The target is a DUF6957 domain-containing protein from Pseudomonas. Its site combines an aspartate-rich loop, an adjoining stretch with backbone available for hydrogen bonding, and a largely hydrophobic surface around the C-terminal helix and tail.

Target sequence: MNEIKARLAGPALHMPGVKLDVEDAIEQVKERYPGRSHCVVSDWVWLDLAAPEEVLQGIRAQGQQPVMILAFNALYDSLDSDISESWVRTQPMVEFSDSKFFVTAHTVYVLVGDGQRRRMQLSTVLKVF

The binder is a 122-residue nanobody, which starts as: QVQLQESGGGLVQPGGSLRLSCAASGFTFSDYEMYWVRQAPEKGLEWVSTIWLDGNNKYYKDSVKGRFTVSRDNAKNTLYLQMNSLKPEDAAQYYCARFGRVLSTRLNPAYRGQGTQVTVSS

Backbone model:
Amino acid sequence: MNEIKARLAGPALHMPGVKLDVEDAIEQVKERYPGRSHCVVSDWVWLDLAAPEEVLQGIRAQGQQPVMILAFNALYDSLDSDISESWVRTQPMVEFSDSKFFVTAHTVYVLVGDGQRRRMQLSTVLKVF
Amino acid sequence: QVQLQESGGGLVQPGGSLRLSCAASGFTFSDYEMYWVRQAPEKGLEWVSTIWLDGNNKYYKDSVKGRFTVSRDNAKNTLYLQMNSLKPEDAAQYYCARFGRVLSTRLNPAYRGQGTQVTVSS
């Protein structure tokens, strides 16, 4: 079992998502964010990050929010065709749009299906790669 | 193209010290948290240390805490691992790694170096 999945403790909130198959997700992200690297994921968790205040302020100072996605099913990656048995942990969010586009500095993640929302210490997230 | 090159490995006696370096190019180094991982013969990859973008938030595997120190110099695009009080169980191929978009139980070769060998023996 994935070690970070075992560390998902405490209450989880259901977070409704968008029903979208992989081919449609790819078309939509290419239309909305042309030229951007992208990844389609399911079985995802919206992580509200807990960290020392100076770290949170550093994230916000870069135009980001202290939120990451942890996804246990990577369905497609525009840069890597070998994603079998792969999972995803994003960098902090730049924006979230259209109820599915989780935008980071370097990659747009398309969230398909329903997910969870949880709070997690950044230190815990950073011990897994 | 991401390029990482580890150096500084070698043979030391138990209790000795080594300093590993990792030279980075082909990406904006200061945008990424960086990792040290290691692999002993016939063993899986083992996480050793993570350092955040700012160089201040650092995390270690319990068995190396207090003995190893990770650091980075964002102006020189270089990651370091100071290893003190080395033990035989620390012997491994050490890799530096950049955060990757898609993760697995294997370290993606596109986001790691070729490694540097650390050997601890009398």

Numbering is sequential along each chain and follows no antibody scheme. All structures and binding effects are model predictions, and experiments might show otherwise. Each design is made from the best so far, called the parent.

The first design changes Gly100 to Thr in the binder's CDR3, where glycine has no steady contact with the target. The change is predicted to be helpful and is kept. Threonine only grazes target Arg89, so direct contact explains little; it may instead restrict a flexible loop.

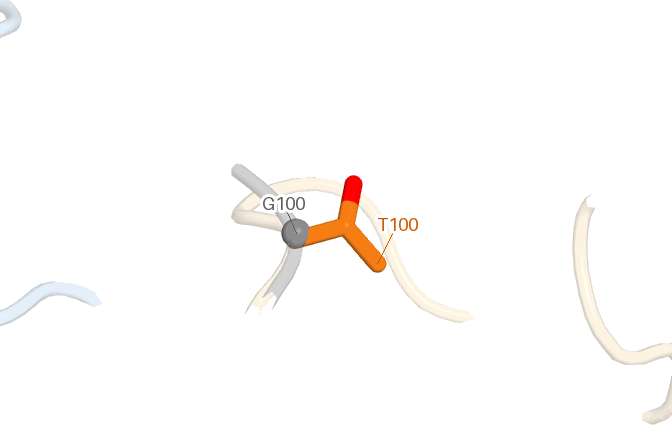
Gly100 to Thr, with the old side chain gray and the new one orange; target residues, blue in other close-ups, are too distant to appear. Here and below, any dashes link polar atoms that lie close in one sampled model; only those that persist from model to model count as bonds in the text.

Binder Phe99, which lies against target Arg89, Thr90 and Gln91, is changed to Ser. This is predicted to be very harmful, and the parent stands. Serine makes no lasting contact, probably because it is too small to cover the surface beneath the ring.

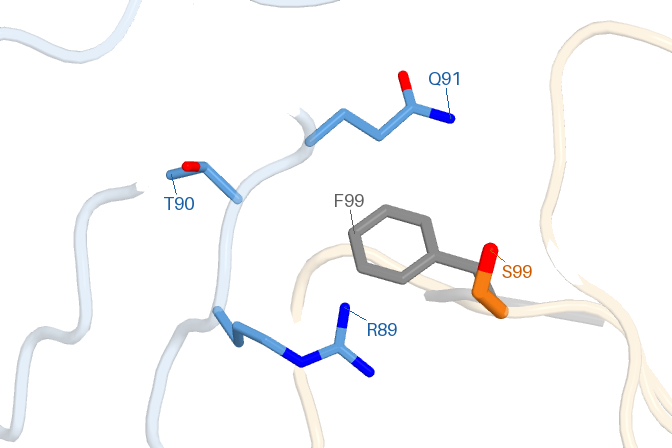
Phe99 to Ser, with target Arg89, Thr90 and Gln91.

The next design pairs Arg101 to Leu with Leu103 to Phe. The arginine forms a salt bridge with target Asp77, hydrogen bonds to Ser37, Thr107 and the Arg89 backbone, and rests against Leu79 and Tyr109. Leu103 pairs its backbone with target Trp87 and touches Phe129. Predicted to be very harmful, the combination is dropped. Leu101 merely touches target Asp77 and Val88, while Phe103 moves to Asp82, Ile83 and Ser86. Binder Val102 takes over the Trp87 bond, suggesting a slipped loop, though neither change can be blamed alone.

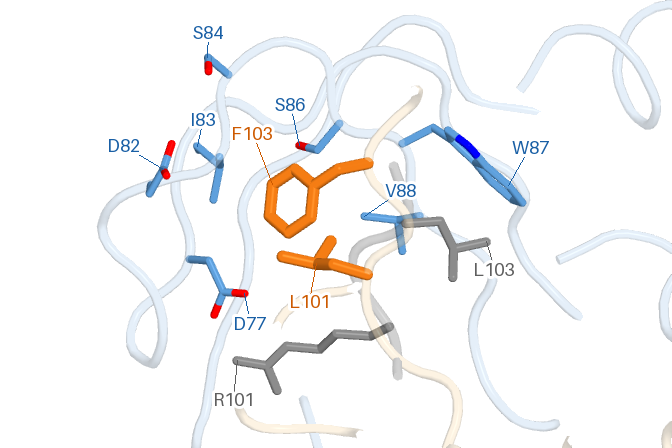
Arg101 to Leu and Leu103 to Phe, with target residues including Asp77, Ile83, Trp87 and Val88.

Tyr32 to Arg, in CDR1, comes with Thr100 to Val. The tyrosine leans on target His106, and the threonine brushes Arg89. Together the changes are predicted to be very harmful, and neither is kept. Arg32 scarcely reaches target Gln91 and His106, Val100 still only brushes Arg89, and binder Arg101 loses its backbone bond to Arg89. Lost aromatic packing, a disturbed CDR3 or both could be responsible.

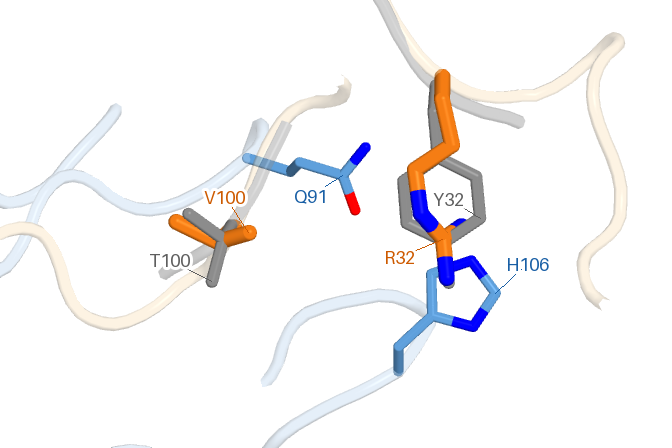
Tyr32 to Arg and Thr100 to Val, with target Gln91 and His106.

Arg101 to Asp reverses the charge of the binder residue that pairs with target Asp77. The change is predicted to be harmful and is set aside. Aspartate retains the backbone bond to target Arg89 and hydrogen bonds to Tyr109, but loses the salt bridge and the bonds to Ser37 and Thr107. It probably lacks both the reach and the charge this pocket prefers.

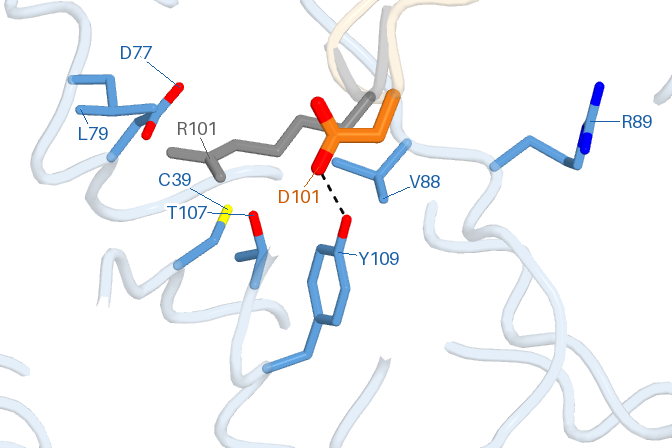
Arg101 to Asp, with target residues including Asp77, Arg89, Thr107 and Tyr109.

In CDR2, Trp52 to Lys accompanies Tyr59 to Ala. The tryptophan nestles among target Ile59, Met68, Pro92, Leu122 and Leu126, and the tyrosine lies along Ser123 and Leu126. This pair is predicted to be very harmful, so the parent remains. The variant cannot be placed reliably on the target, leaving its contacts unknown. Removing both rings and bringing a charge to a hydrophobic patch is a plausible cause.

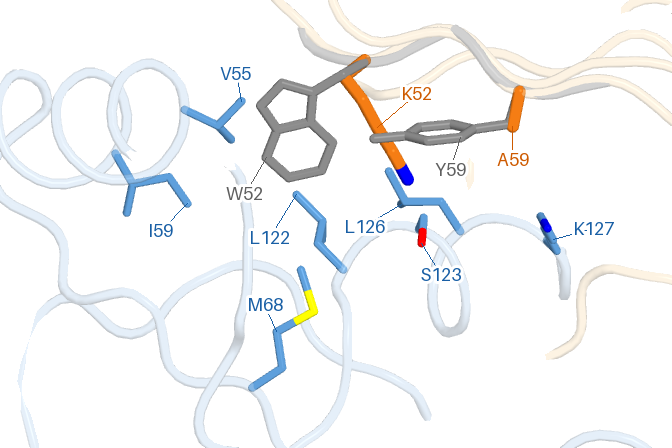
Trp52 to Lys and Tyr59 to Ala, laid onto the parent's pose, with target residues including Ile59, Met68, Leu122 and Leu126.

Another design changes Val102 to Arg, where valine touches target Asp77 and Ile83. This is predicted to be helpful, and the design becomes the parent. Arginine preserves those contacts and adds salt bridges to target Asp77 and Asp80, with hydrogen bonds to Ser86 and the Asp82 backbone. A long, positive side chain appears to complement the acidic loop as valine cannot.

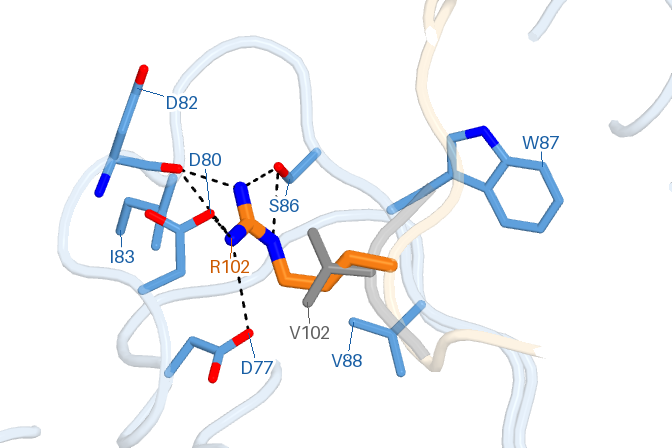
Val102 to Arg, with target residues including Asp77, Asp80, Asp82 and Ser86.

Thr50 to Val is combined with Thr105 to Arg. Binder Thr50 sits against target Leu126, while Thr105 has no regular partner. The pair is predicted to be helpful, and both changes are carried forward. Val50 stays on Leu126, and Arg105 forms salt bridges with target Asp80 and Asp82, also bonding to the latter's backbone. Elsewhere, binder Tyr35 gains a hydrogen bond to the Leu126 backbone, and binder Asn57 and Leu103 reach target Val55 and Val128, respectively. Charge pairing and a better nonpolar match may both contribute, but their shares cannot be separated.

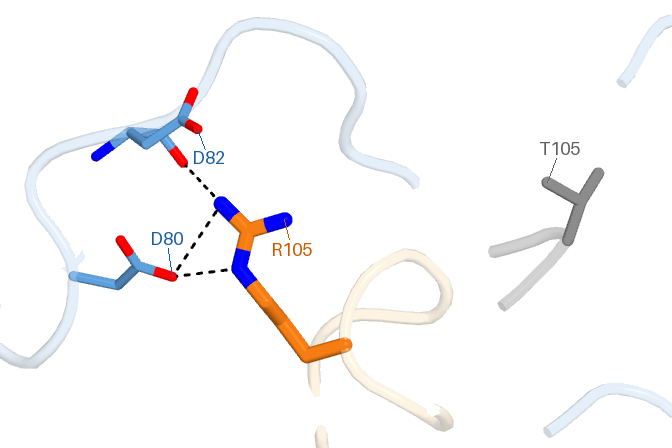
Thr105 to Arg, with the old binder laid onto the new pose, beside target Asp80 and Asp82.

Next, Arg101 to Ser is joined by Ser104 to Tyr. The arginine occupies its pocket by target Asp77 and Thr107, and Ser104 hydrogen bonds to the backbone of target Glu85. The changes are predicted to be very harmful and are discarded. Ser101 touches target Thr90 and bonds to Tyr109, while Tyr104 only skims Glu85, Ser86 and Trp87. Both positions give up their former polar bonds, so either may contribute.

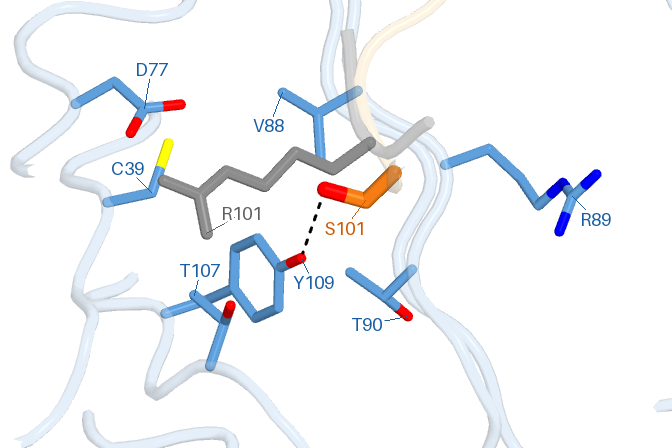
Arg101 to Ser, with target residues including Asp77, Thr90, Thr107 and Tyr109.

Binder Asp31 touches and hydrogen bonds to target His106, and its backbone bonds to Gln91. Changing Asp31 to Ala is predicted to be harmful, so aspartate stays. The backbone bond survives but the His106 contacts vanish, which suggests that the polar side chain matters in its own right.

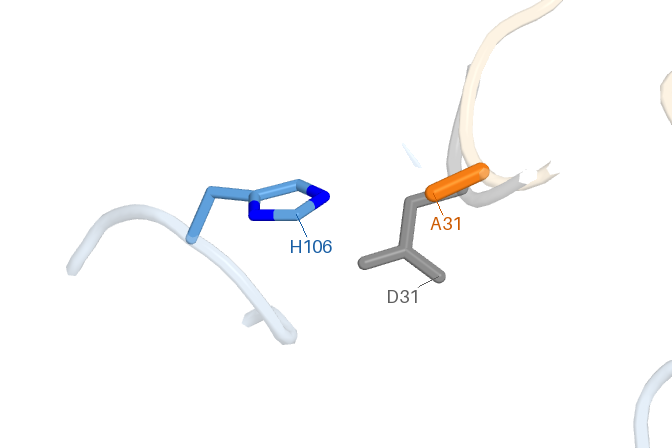
Asp31 to Ala, with target His106.

Tyr32 to His exchanges the binder ring resting on target His106 for a smaller, more polar one. The exchange is predicted to be very harmful and is not retained. His32 makes only glancing contact with target Gln91, and neighboring binder Asp31 loses its hold on both Gln91 and His106. Despite some added packing in CDR3, the loss is large, perhaps because tyrosine helps position CDR1.

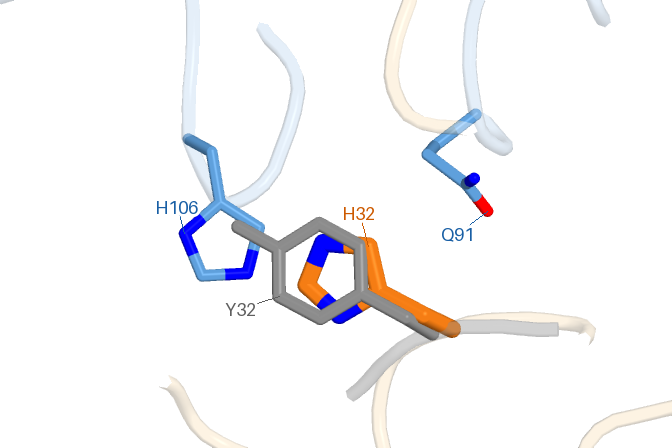
Tyr32 to His, with target Gln91 and His106.

Tyr35 to Thr is tried with Tyr59 to Phe. Binder Tyr35 hydrogen bonds to target Arg89 and the Leu126 backbone and meets Phe129; Tyr59 lines target Ser123, Leu126 and Lys127. The parent is retained, as the pair is predicted to be very harmful. Thr35 has no stable contact, whereas Phe59 loses only Lys127. This points toward position 35, although no design isolates it.

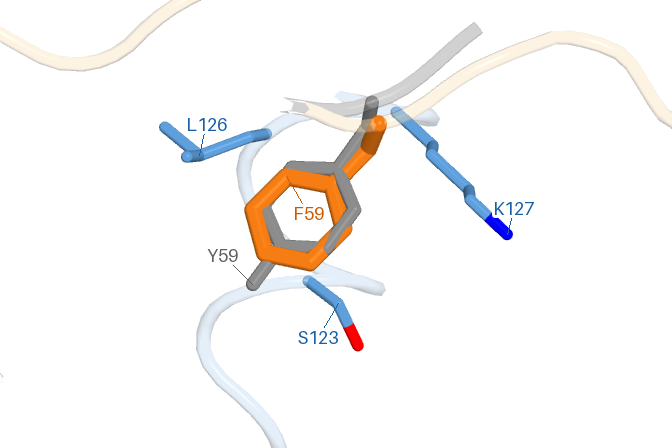
Tyr59 to Phe, with target Ser123, Leu126 and Lys127.

Phe99 to Leu and Leu103 to Val both keep hydrophobic character. Phe99 covers target Arg89 through Gln91, and Leu103 touches target Trp87, Val128 and Phe129. The combination is predicted to be harmful and goes no further. Leu99 shifts to Val128 and Phe129, Val103 holds only Trp87, and binder Glu33 and Tyr35 lose their respective hydrogen bonds to target Gln91 and Arg89. Size and shape seem to matter at one or both positions.

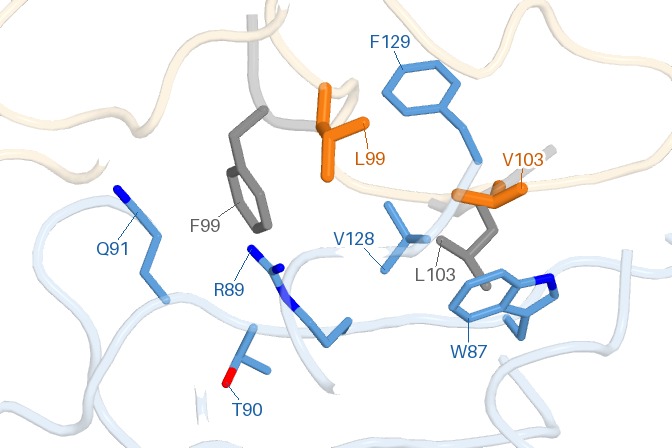
Phe99 to Leu and Leu103 to Val, with target Trp87, Arg89, Thr90, Gln91, Val128 and Phe129.

Binder Arg106 lies against target Phe129. Changing Arg106 to Leu is predicted to be harmful, leaving the parent in place. Leucine still meets Phe129, but binder Leu103 loses its backbone bond with target Trp87, so the cost may arise indirectly through loop shape.

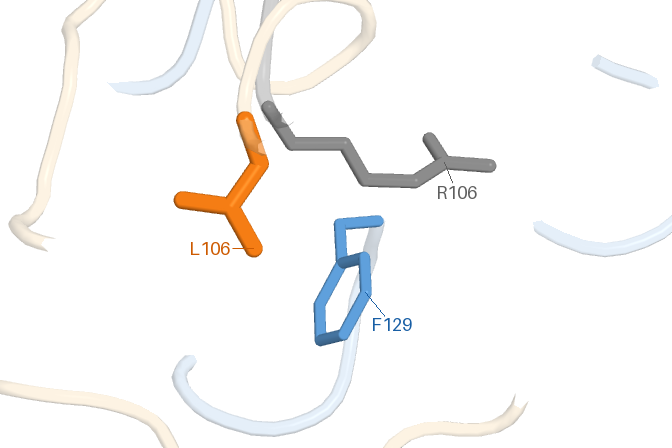
Arg106 to Leu, with target Phe129.

Arg101 to Thr puts a short, branched side chain where the binder reaches target Ser37, Cys39, Asp77, Leu79, Thr107 and Tyr109. This is predicted to be harmful and is not adopted. Threonine engages only target Arg89, keeping the backbone bond, and CDR1 loses contacts with His106 and Gln91. As with aspartate, backbone pairing apparently cannot make up for the missing arginine side chain.

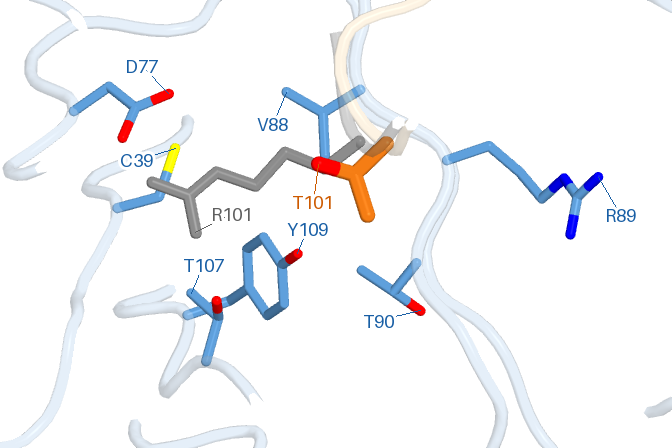
Arg101 to Thr, with target residues including Cys39, Asp77, Arg89, Thr107 and Tyr109.

The best design of the series carries Thr50 to Val, Gly100 to Thr, Val102 to Arg and Thr105 to Arg. It is predicted to be far better than the start, with a confidently modelled interface.

Its sequence is: QVQLQESGGGLVQPGGSLRLSCAASGFTFSDYEMYWVRQAPEKGLEWVSVIWLDGNNKYYKDSVKGRFTVSRDNAKNTLYLQMNSLKPEDAAQYYCARFTRRLSRRLNPAYRGQGTQVTVSS

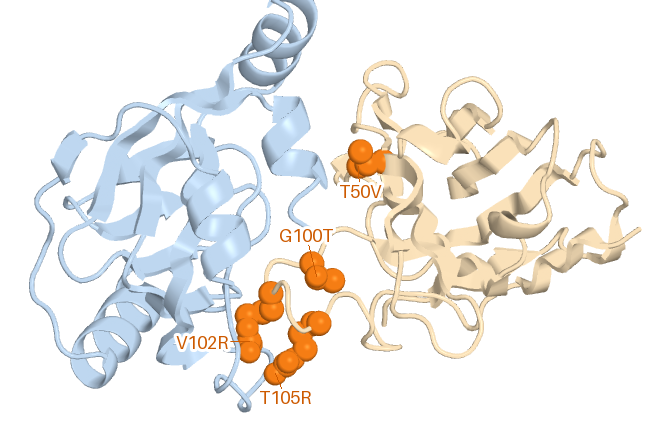
The whole final complex, with the target pale blue, the binder pale orange and side chains that differ from the start as orange spheres.

Against this target, the predictions favor a CDR3 with arginines at 101, 102 and 105, facing target Asp77, Asp80 and Asp82. They also favor threonine over glycine at binder position 100, and a loop shape that lets the backbones of 101 and 103 pair with target Arg89 and Trp87.

Elsewhere, the preferred binder is largely aromatic: Phe99 over target Arg89 through Gln91, and Tyr32, alongside polar Asp31, at target His106. Paired changes give less specific support to binder Tyr35, Val50, Trp52 and Tyr59 around target Leu126, and to Leu103 against target Trp87. The predictions disfavor shortening binder Arg101 or reversing its charge, and replacing interface rings with smaller or charged side chains. Even a change that keeps its own contact, as leucine does at binder position 106, can be unfavorable when bonds nearby are lost.